The target is a Knr4/Smi1-like domain-containing protein from Micromonosporaceae, possibly just one domain of it.

Target sequence: MSAIYREQEPPAPSDRLDLLERRLGRPLPADYRRYLTESDGGWLADNTGAVKNIFGVGDVPDSASLWEVLDVYRHRVPAWLLPVADDEYGNLICLSLRDTDLGTVWFWDHEEEAGDGAPAEDNIAVRAGSWEQFLETLRPVDR

Starting minibinder: MDDEEEVEIGIKVRDKNGKEKLYETFRFKSSGEAAEAIKKIIEEAIEEHPGPLSIILEVSSRRAFRLLYRVLRELEREGNVRIMFVYRRRRKQ

The two are predicted to dock like this:
Amino acid sequence: MSAIYREQEPPAPSDRLDLLERRLGRPLPADYRRYLTESDGGWLADNTGAVKNIFGVGDVPDSASLWEVLDVYRHRVPAWLLPVADDEYGNLICLSLRDTDLGTVWFWDHEEEAGDGAPAEDNIAVRAGSWEQFLETLRPVDR
Amino acid sequence: MDDEEEVEIGIKVRDKNGKEKLYETFRFKSSGEAAEAIKKIIEEAIEEHPGPLSIILEVSSRRAFRLLYRVLRELEREGNVRIMFVYRRRRKQ
Repeated sequence: MSAIYREQEPPAPSDRLDLLERRLGRPLPADYRRYLTESDGGWLADNTGAVKNIFGVGDVPDSASLWEVLDVYRHRVPAWLLPVADDEYGNLICLSLRDTDLGTVWFWDHEEEAGDGAPAEDNIAVRAGSWEQFLETLRPVDR
Repeated sequence: MDDEEEVEIGIKVRDKNGKEKLYETFRFKSSGEAAEAIKKIIEEAIEEHPGPLSIILEVSSRRAFRLLYRVLRELEREGNVRIMFVYRRRRKQ
């Protein structure tokens, strides 16, 4: 099951997925990891969630790279959230890495971020129960 | 006349081969000035370095962020550039 892409990437290399899990110190949510083995993210067509990019871990542009997102948002996003996509307004879609709700999808609102830039939990909200459920909420939108 | 705080824009541009072509911070007196100048800089980069550019754009003002997003959207959809927009408030020291 793939999202509707404007520009889709080829499958993520397994060594890049392994590298990500080592950097995080824990396994990725299984449905998200499987998804990347089919497509290393991409630029989405217009959709009901206004989701713009699903970030990739392989050979993708810096502007669509999960590695760049981790660097750019270092110390701004709670450490238990993995940013995996963005929307048309600059917000992030994240996956919980916590044992208690692993793979739960969270919305990170950049407009409600604390003024000092430190990570907080008053600008996040649950968006979906899993990566697969999140993708099911995204439907095509005509221009 | 201008009652908006200074707008700081960080921009990093890489060509399709990952080579850095621009890495600068600019300051503007208003969001409108920032948007106009940054759009021109990106348009010039597209002409000078053909092919998809990868741009990371850090913007210190919500108003400038929203305006830049609107004015750059068409360029991005033409397929010559792909932009990661990042809002980052200036720290006061």

Every structure and binding outcome here is predicted by computer, and none has been measured.

## Round 1

What happens when the binder has leucine in place of Ser54, in strand 3, and aspartate in place of Arg66, in helix 2?

Result: It comes out far behind the starting design in the prediction, with no reliable pose. Ser54 hydrogen-bonded to the target's Asp62 and Ser63, and Arg66 formed a salt bridge with its Glu111. Leucine has no hydroxyl and aspartate reverses the charge, so either could be responsible.

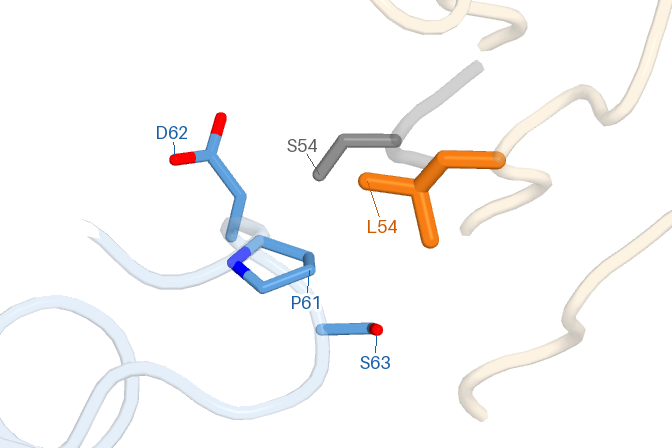
Leucine in place of Ser54 near Pro61, Asp62 and Ser63, with the old side chain gray, the new one orange and target residues blue. Each close-up shows one of several predicted models, with close polar atoms joined by dashes; a bond that most other predictions lack is treated as absent in the text.

## Round 2

How does the binder fare with glycine in place of Glu24 (strand 2) and lysine in place of Arg77 (helix 2)?

Result: The prediction puts it level with the start. Position 24 has no lasting target contact either way. Lysine gives up arginine's salt bridge to the target's Asp46 but also eases off the like-charged Arg6 and Arg143, effects that may cancel.

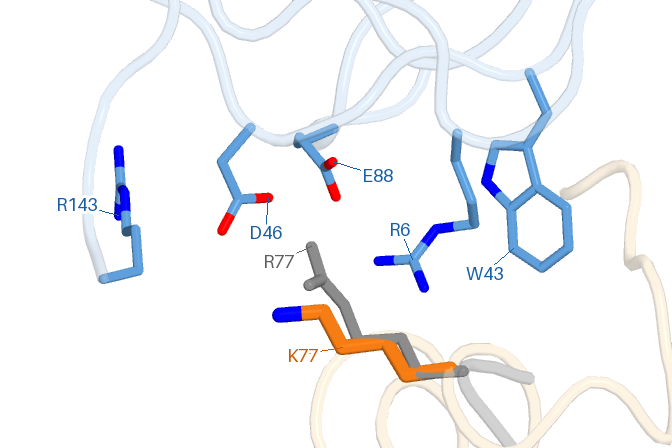
Lysine in place of Arg77, with the target's Arg6, Asp46 and Arg143.

## Round 3

What about tyrosine in place of Arg66 and histidine in place of Tyr69, both in binder helix 2?

Result: Predicted binding hardly changes, and the start stays. Tyr66 trades the salt bridge for hydrogen bonds to the target's His110 and Glu111 and packing against Tyr89 and Glu111. His69 keeps only a hydrogen bond to the backbone of target Glu88. Both positions appear to allow some variety.

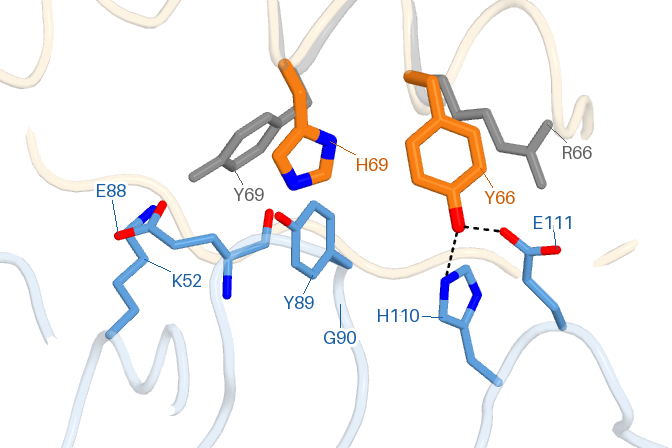
Tyrosine in place of Arg66 and histidine in place of Tyr69, near target Glu88, Tyr89, His110 and Glu111.

## Round 4

What follows from glycine in place of the binder's Ser54 and tyrosine in place of its Phe65, in helix 2?

Result: This pair comes out behind in the prediction. Glycine loses serine's hydrogen bonds and only grazes the target's Ser63. Phe65 lay against target Tyr89, Gly90 and His110; tyrosine adds a hydrogen bond to the Tyr89 backbone but leaves Gly90. Either loss might matter.

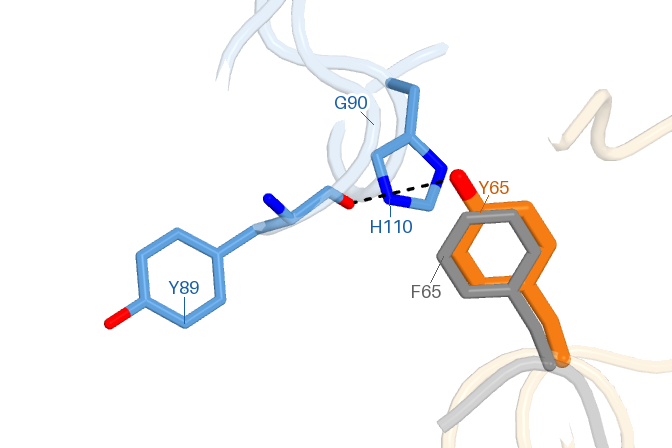
Tyrosine in place of Phe65, beside target Tyr89, Gly90 and His110.

## Round 5

How does the binder do with glutamate in place of Ser54 and, in its tail, histidine in place of Arg89?

Result: In the prediction it falls far behind. Glu54 still hydrogen-bonds to the target's Ser63, but presses against Pro61 and the like-charged Asp62, plausibly a poor fit. His89 settles onto target Gly115, which arginine only brushed. Binder Arg82 also loses its backbone bond to target Ser63.

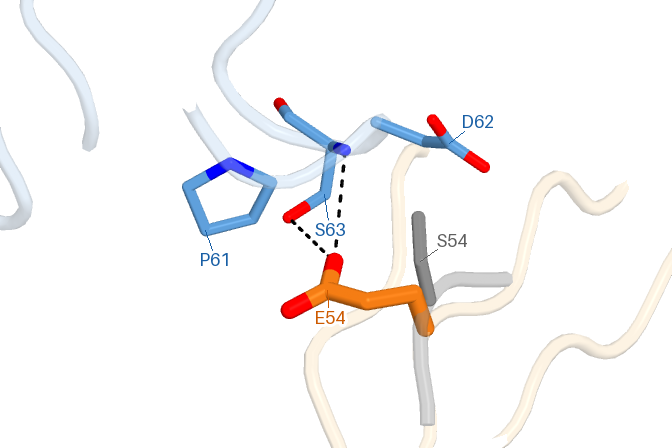
Glutamate in place of Ser54, by target Pro61, Asp62 and Ser63.

## Round 6

What is the effect of histidine in place of Ile55 (binder strand 3) and arginine in place of Tyr69?

Result: The design ties with the start in the prediction and is not kept. Either residue at 55 scarcely reaches the target's Ser63. Arg69 retains the bond to the backbone of target Glu88, drops tyrosine's bond to that side chain and adds packing on Tyr89, apparently an even exchange.

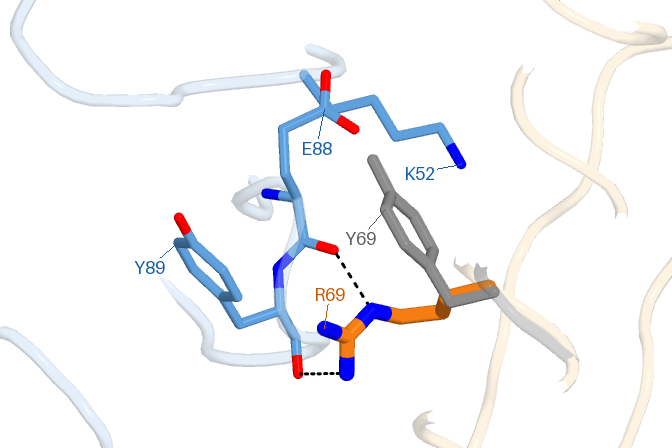
Arginine in place of Tyr69, near target Glu88 and Tyr89.

## Round 7

What if the binder carries arginine in place of Lys12 (strand 1) and aspartate in place of Ile83 (strand 4)?

Result: It comes out far behind in the prediction. Arg12 gains a salt bridge to the target's Glu68, and Asp83 adds one to Lys52 while keeping its backbone bond there. These gains don't explain the drop. Aspartate suits strands poorly and may unsettle the binder, whose Phe65 and Tyr69 each lose a contact.

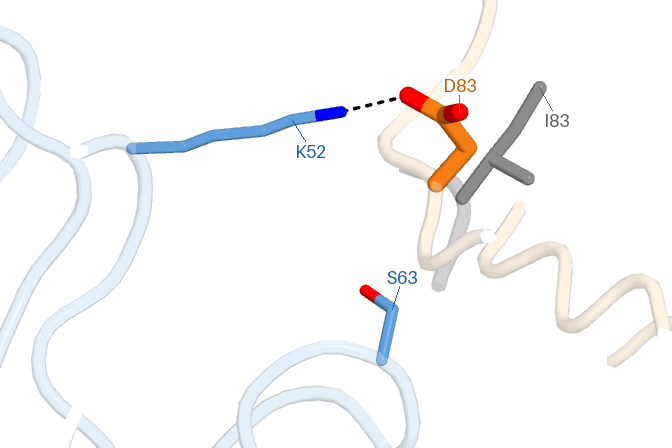
Aspartate in place of Ile83, with target Lys52 and Ser63.

## Round 8

Where do phenylalanine in place of Arg62 (helix 2) and alanine in place of Val86 (strand 4) leave the binder?

Result: They leave it far behind in the prediction. Phe62 rests on the target's His110 and Glu111 but loses arginine's hydrogen bond to the Glu111 backbone. Alanine hardly reaches target Val72 and Tyr73, which valine covered. That lost hydrophobic packing is a plausible cause, though untested alone.

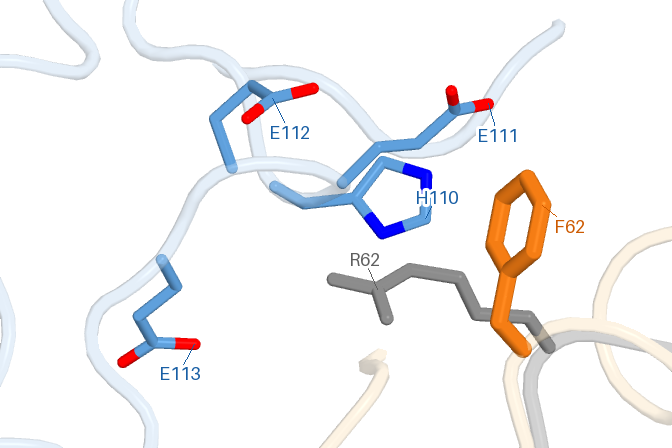
Phenylalanine in place of Arg62, near target His110 and Glu111.

## Round 9

How does the binder respond to arginine in place of Ser54 and aspartate in place of Tyr69?

Result: The prediction places it far behind, without a trustworthy pose. Arginine may be too long for serine's spot by the target's Asp62 and Ser63, and aspartate would bring negative charge to where tyrosine bonded with target Glu88.

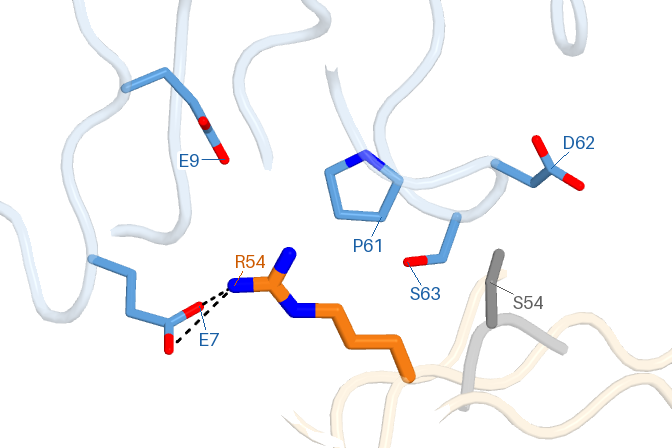
Arginine in place of Ser54, with target Pro61, Asp62 and Ser63.

## Round 10

What comes of isoleucine in place of Thr25 (binder strand 2) together with arginine in place of Tyr69?

Result: This design comes out ahead in the prediction and becomes the running best, carrying both mutations forward. Arg69 touches the target's Glu88 and Tyr89 as in round 6, where it had a different partner mutation and tied. Position 25 makes no stable target contact, so contacts don't explain the gain; isoleucine may steady the binder's sheet.

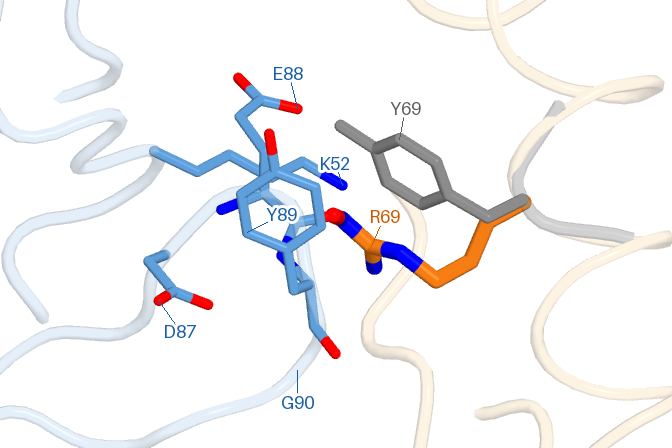
Arginine in place of Tyr69, beside target Glu88, Tyr89 and Gly90.

## Round 11

How does the running best fare with lysine in place of Arg77 and lysine in place of Arg91, in its tail?

Result: The prediction shows no real change, so neither is kept. Lys77 preserves the salt bridge to the target's Asp46 and makes a backbone hydrogen bond with Arg6. Position 91 stays clear of the target.

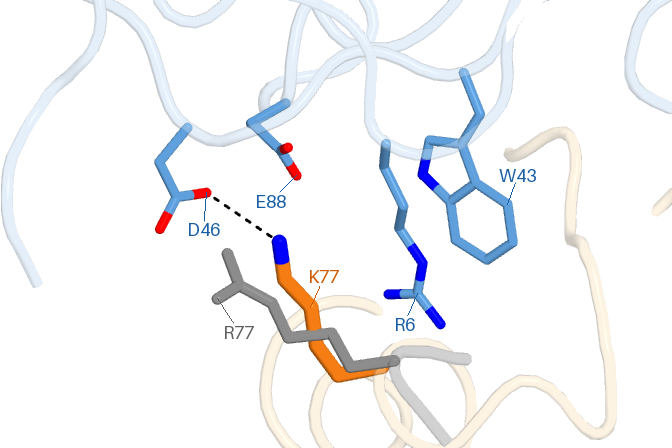
Lysine in place of Arg77, near target Arg6 and Asp46.

## Round 12

What do tyrosine in place of Ile55 and lysine in place of Arg82 (strand 4) do to the binder?

Result: It comes out behind the running best in the prediction. Tyr55, like isoleucine, just skims the target's Ser63. Arg82 packed against target Trp43 and hydrogen-bonded to Asn53 and, through the backbone, Ser63. Lysine turns to Glu7 and Pro61 instead, suggesting that arginine's broad, flat tip suits this site better.

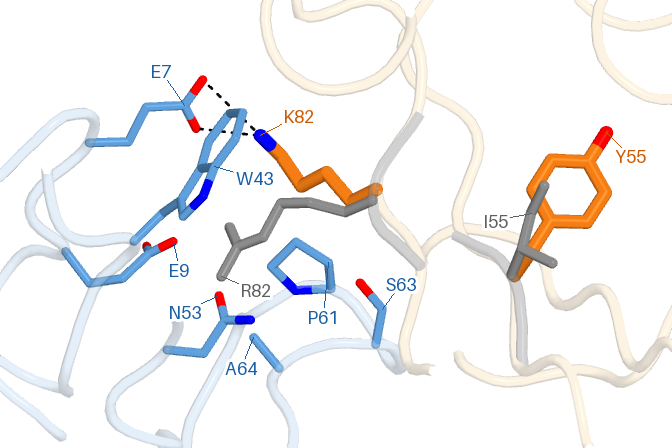
Lysine in place of Arg82 and tyrosine in place of Ile55, with target Glu7, Trp43, Asn53, Pro61 and Ser63.

## Round 13

What happens with glutamate in place of the binder's Arg62 and leucine in place of its Arg77?

Result: Predicted binding drops far behind the running best. There, Arg62 hydrogen-bonds to the target's His110 and forms a salt bridge with Glu111; glutamate instead sets like charges side by side. Leu77 loses the bridge to target Asp46. Repulsion is a likely contributor, but the mutations aren't separated.

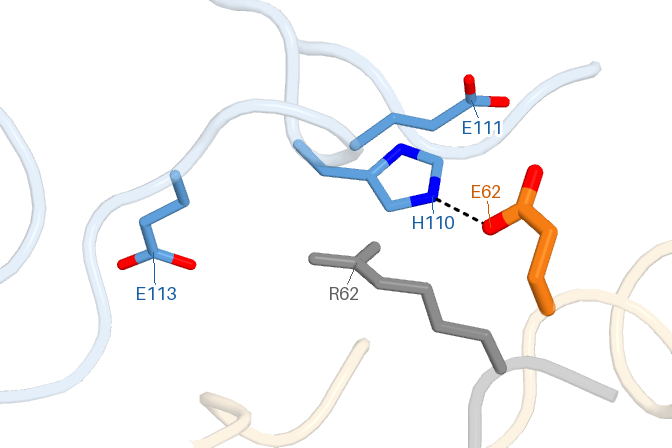
Glutamate in place of Arg62, by target His110, Glu111 and Glu113.

## Round 14

What about lysine in place of Glu76 and tryptophan in place of Arg77, neighbors in binder helix 2?

Result: The pair comes out far behind in the prediction. Glu76 had a salt bridge to the target's Lys52 and packed on Trp43, while Arg77 paired with Asp46. Neither replacement holds on to the target, perhaps because Lys76 is repelled by target Lys52.

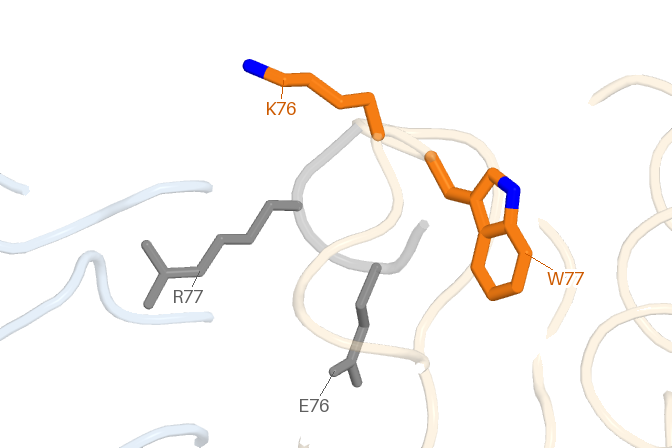
Tryptophan in place of Arg77 and lysine in place of Glu76, with the old binder laid onto the new pose and no target residue near enough to draw.

## Round 15

How does the binder do with leucine in place of Arg62 and isoleucine in place of Arg69?

Result: The prediction puts it ahead, and both mutations enter the new running best. Leu62 gives up arginine's polar bonds but still packs against the target's Glu111. Ile69 leaves target Glu88 and stays on Tyr89. Compact nonpolar side chains may cost less to bury here than flexible, charged ones, though neither can be credited alone.

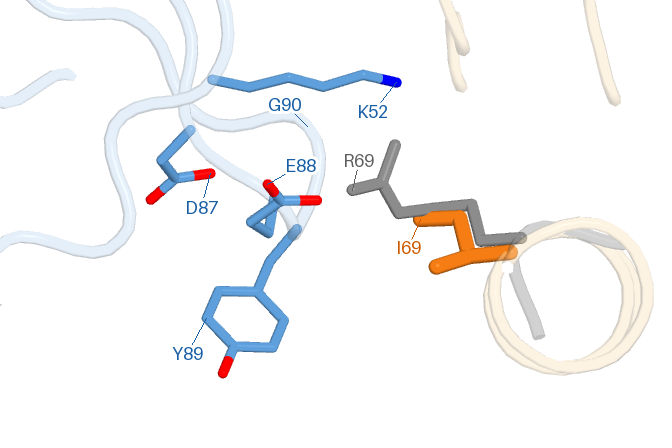
Isoleucine in place of Arg69, near target Glu88 and Tyr89.

## Round 16

What follows from lysine in place of Arg77 and leucine in place of Met84, in binder strand 4?

Result: It comes out level in the prediction, and the running best stands. Lys77 loses the salt bridge to the target's Asp46, which seems dispensable. Leu84 keeps methionine's packing on target Ser63 and Val69 and exchanges Glu68 for Phe55, a similar hydrophobic fit.

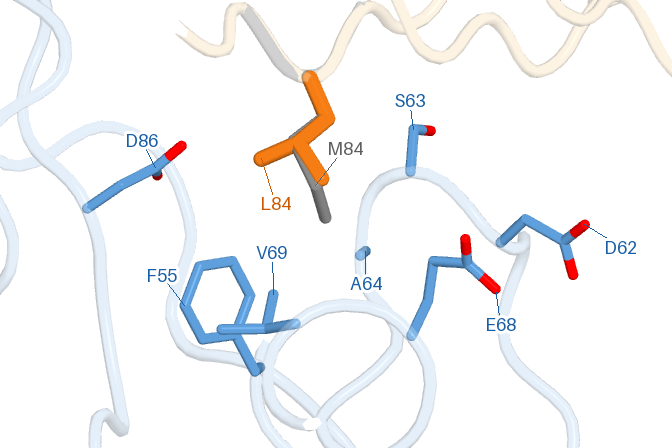
Leucine in place of Met84, among target Phe55, Ser63, Glu68 and Val69.

## Round 17

What if the binder has glutamate in place of Gly79, in a loop, and phenylalanine in place of Met84?

Result: In the prediction, it comes out behind. Glu79 loses glycine's faint contact with the target's Arg6. Phe84 reaches target Phe55, Ser63, Val69 and Tyr73, but binder Val86 loses its packing on Tyr73. The ring may crowd its neighbor, or the loop may need glycine's flexibility.

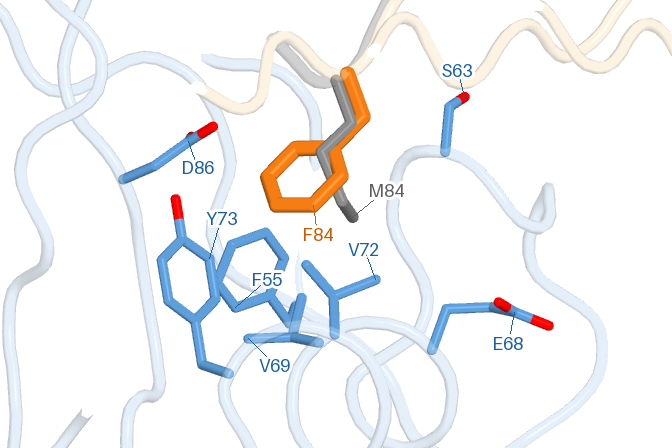
Phenylalanine in place of Met84, with target Phe55, Ser63, Val69 and Tyr73.

## The best design

The round 15 design is the overall best and comes out far ahead of the start in the prediction, with a confidently modelled interface. It has isoleucine in place of Thr25, leucine in place of Arg62 and isoleucine in place of Tyr69.

Final sequence: MDDEEEVEIGIKVRDKNGKEKLYEIFRFKSSGEAAEAIKKIIEEAIEEHPGPLSIILEVSSLRAFRLLIRVLRELEREGNVRIMFVYRRRRKQ

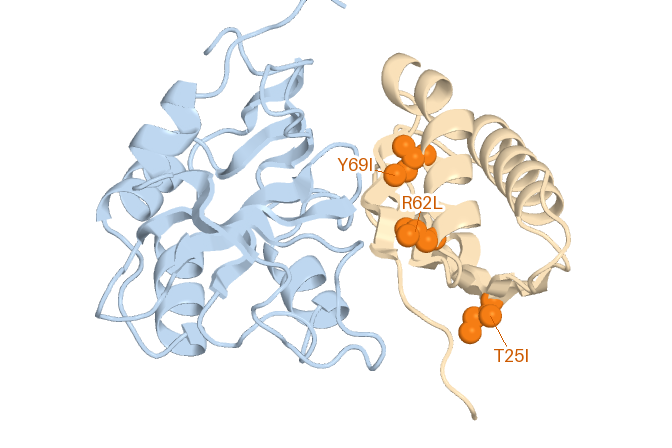
The final complex, with the target pale blue, the binder pale orange and the side chains that differ from the start as orange spheres.

## What this target wants

Since mutations came in pairs, these preferences are inferences. In binder strand 4, the predictions favor Arg82 against the target's Trp43 and Asn53, isoleucine at 83 with its backbone bonded to target Lys52, methionine or leucine at 84 on target Val69, and Val86 on target Val72 and Tyr73. In strand 3, they favor small, polar Ser54 beside target Asp62 and Ser63; every design replacing it fell behind.

In binder helix 2, they favor nonpolar Leu62, Phe65 and Ile69 against the target's Tyr89, Gly90, His110 and Glu111. Around these, they favor Arg66 facing target Glu111, Glu76 facing target Lys52, and arginine or lysine at 77.

The predictions argue against acidic residues at binder positions 54, 62, 66, 69 and 83, positive charge at 76 and a smaller side chain at 86. Extra salt bridges alone did not ensure better predicted binding.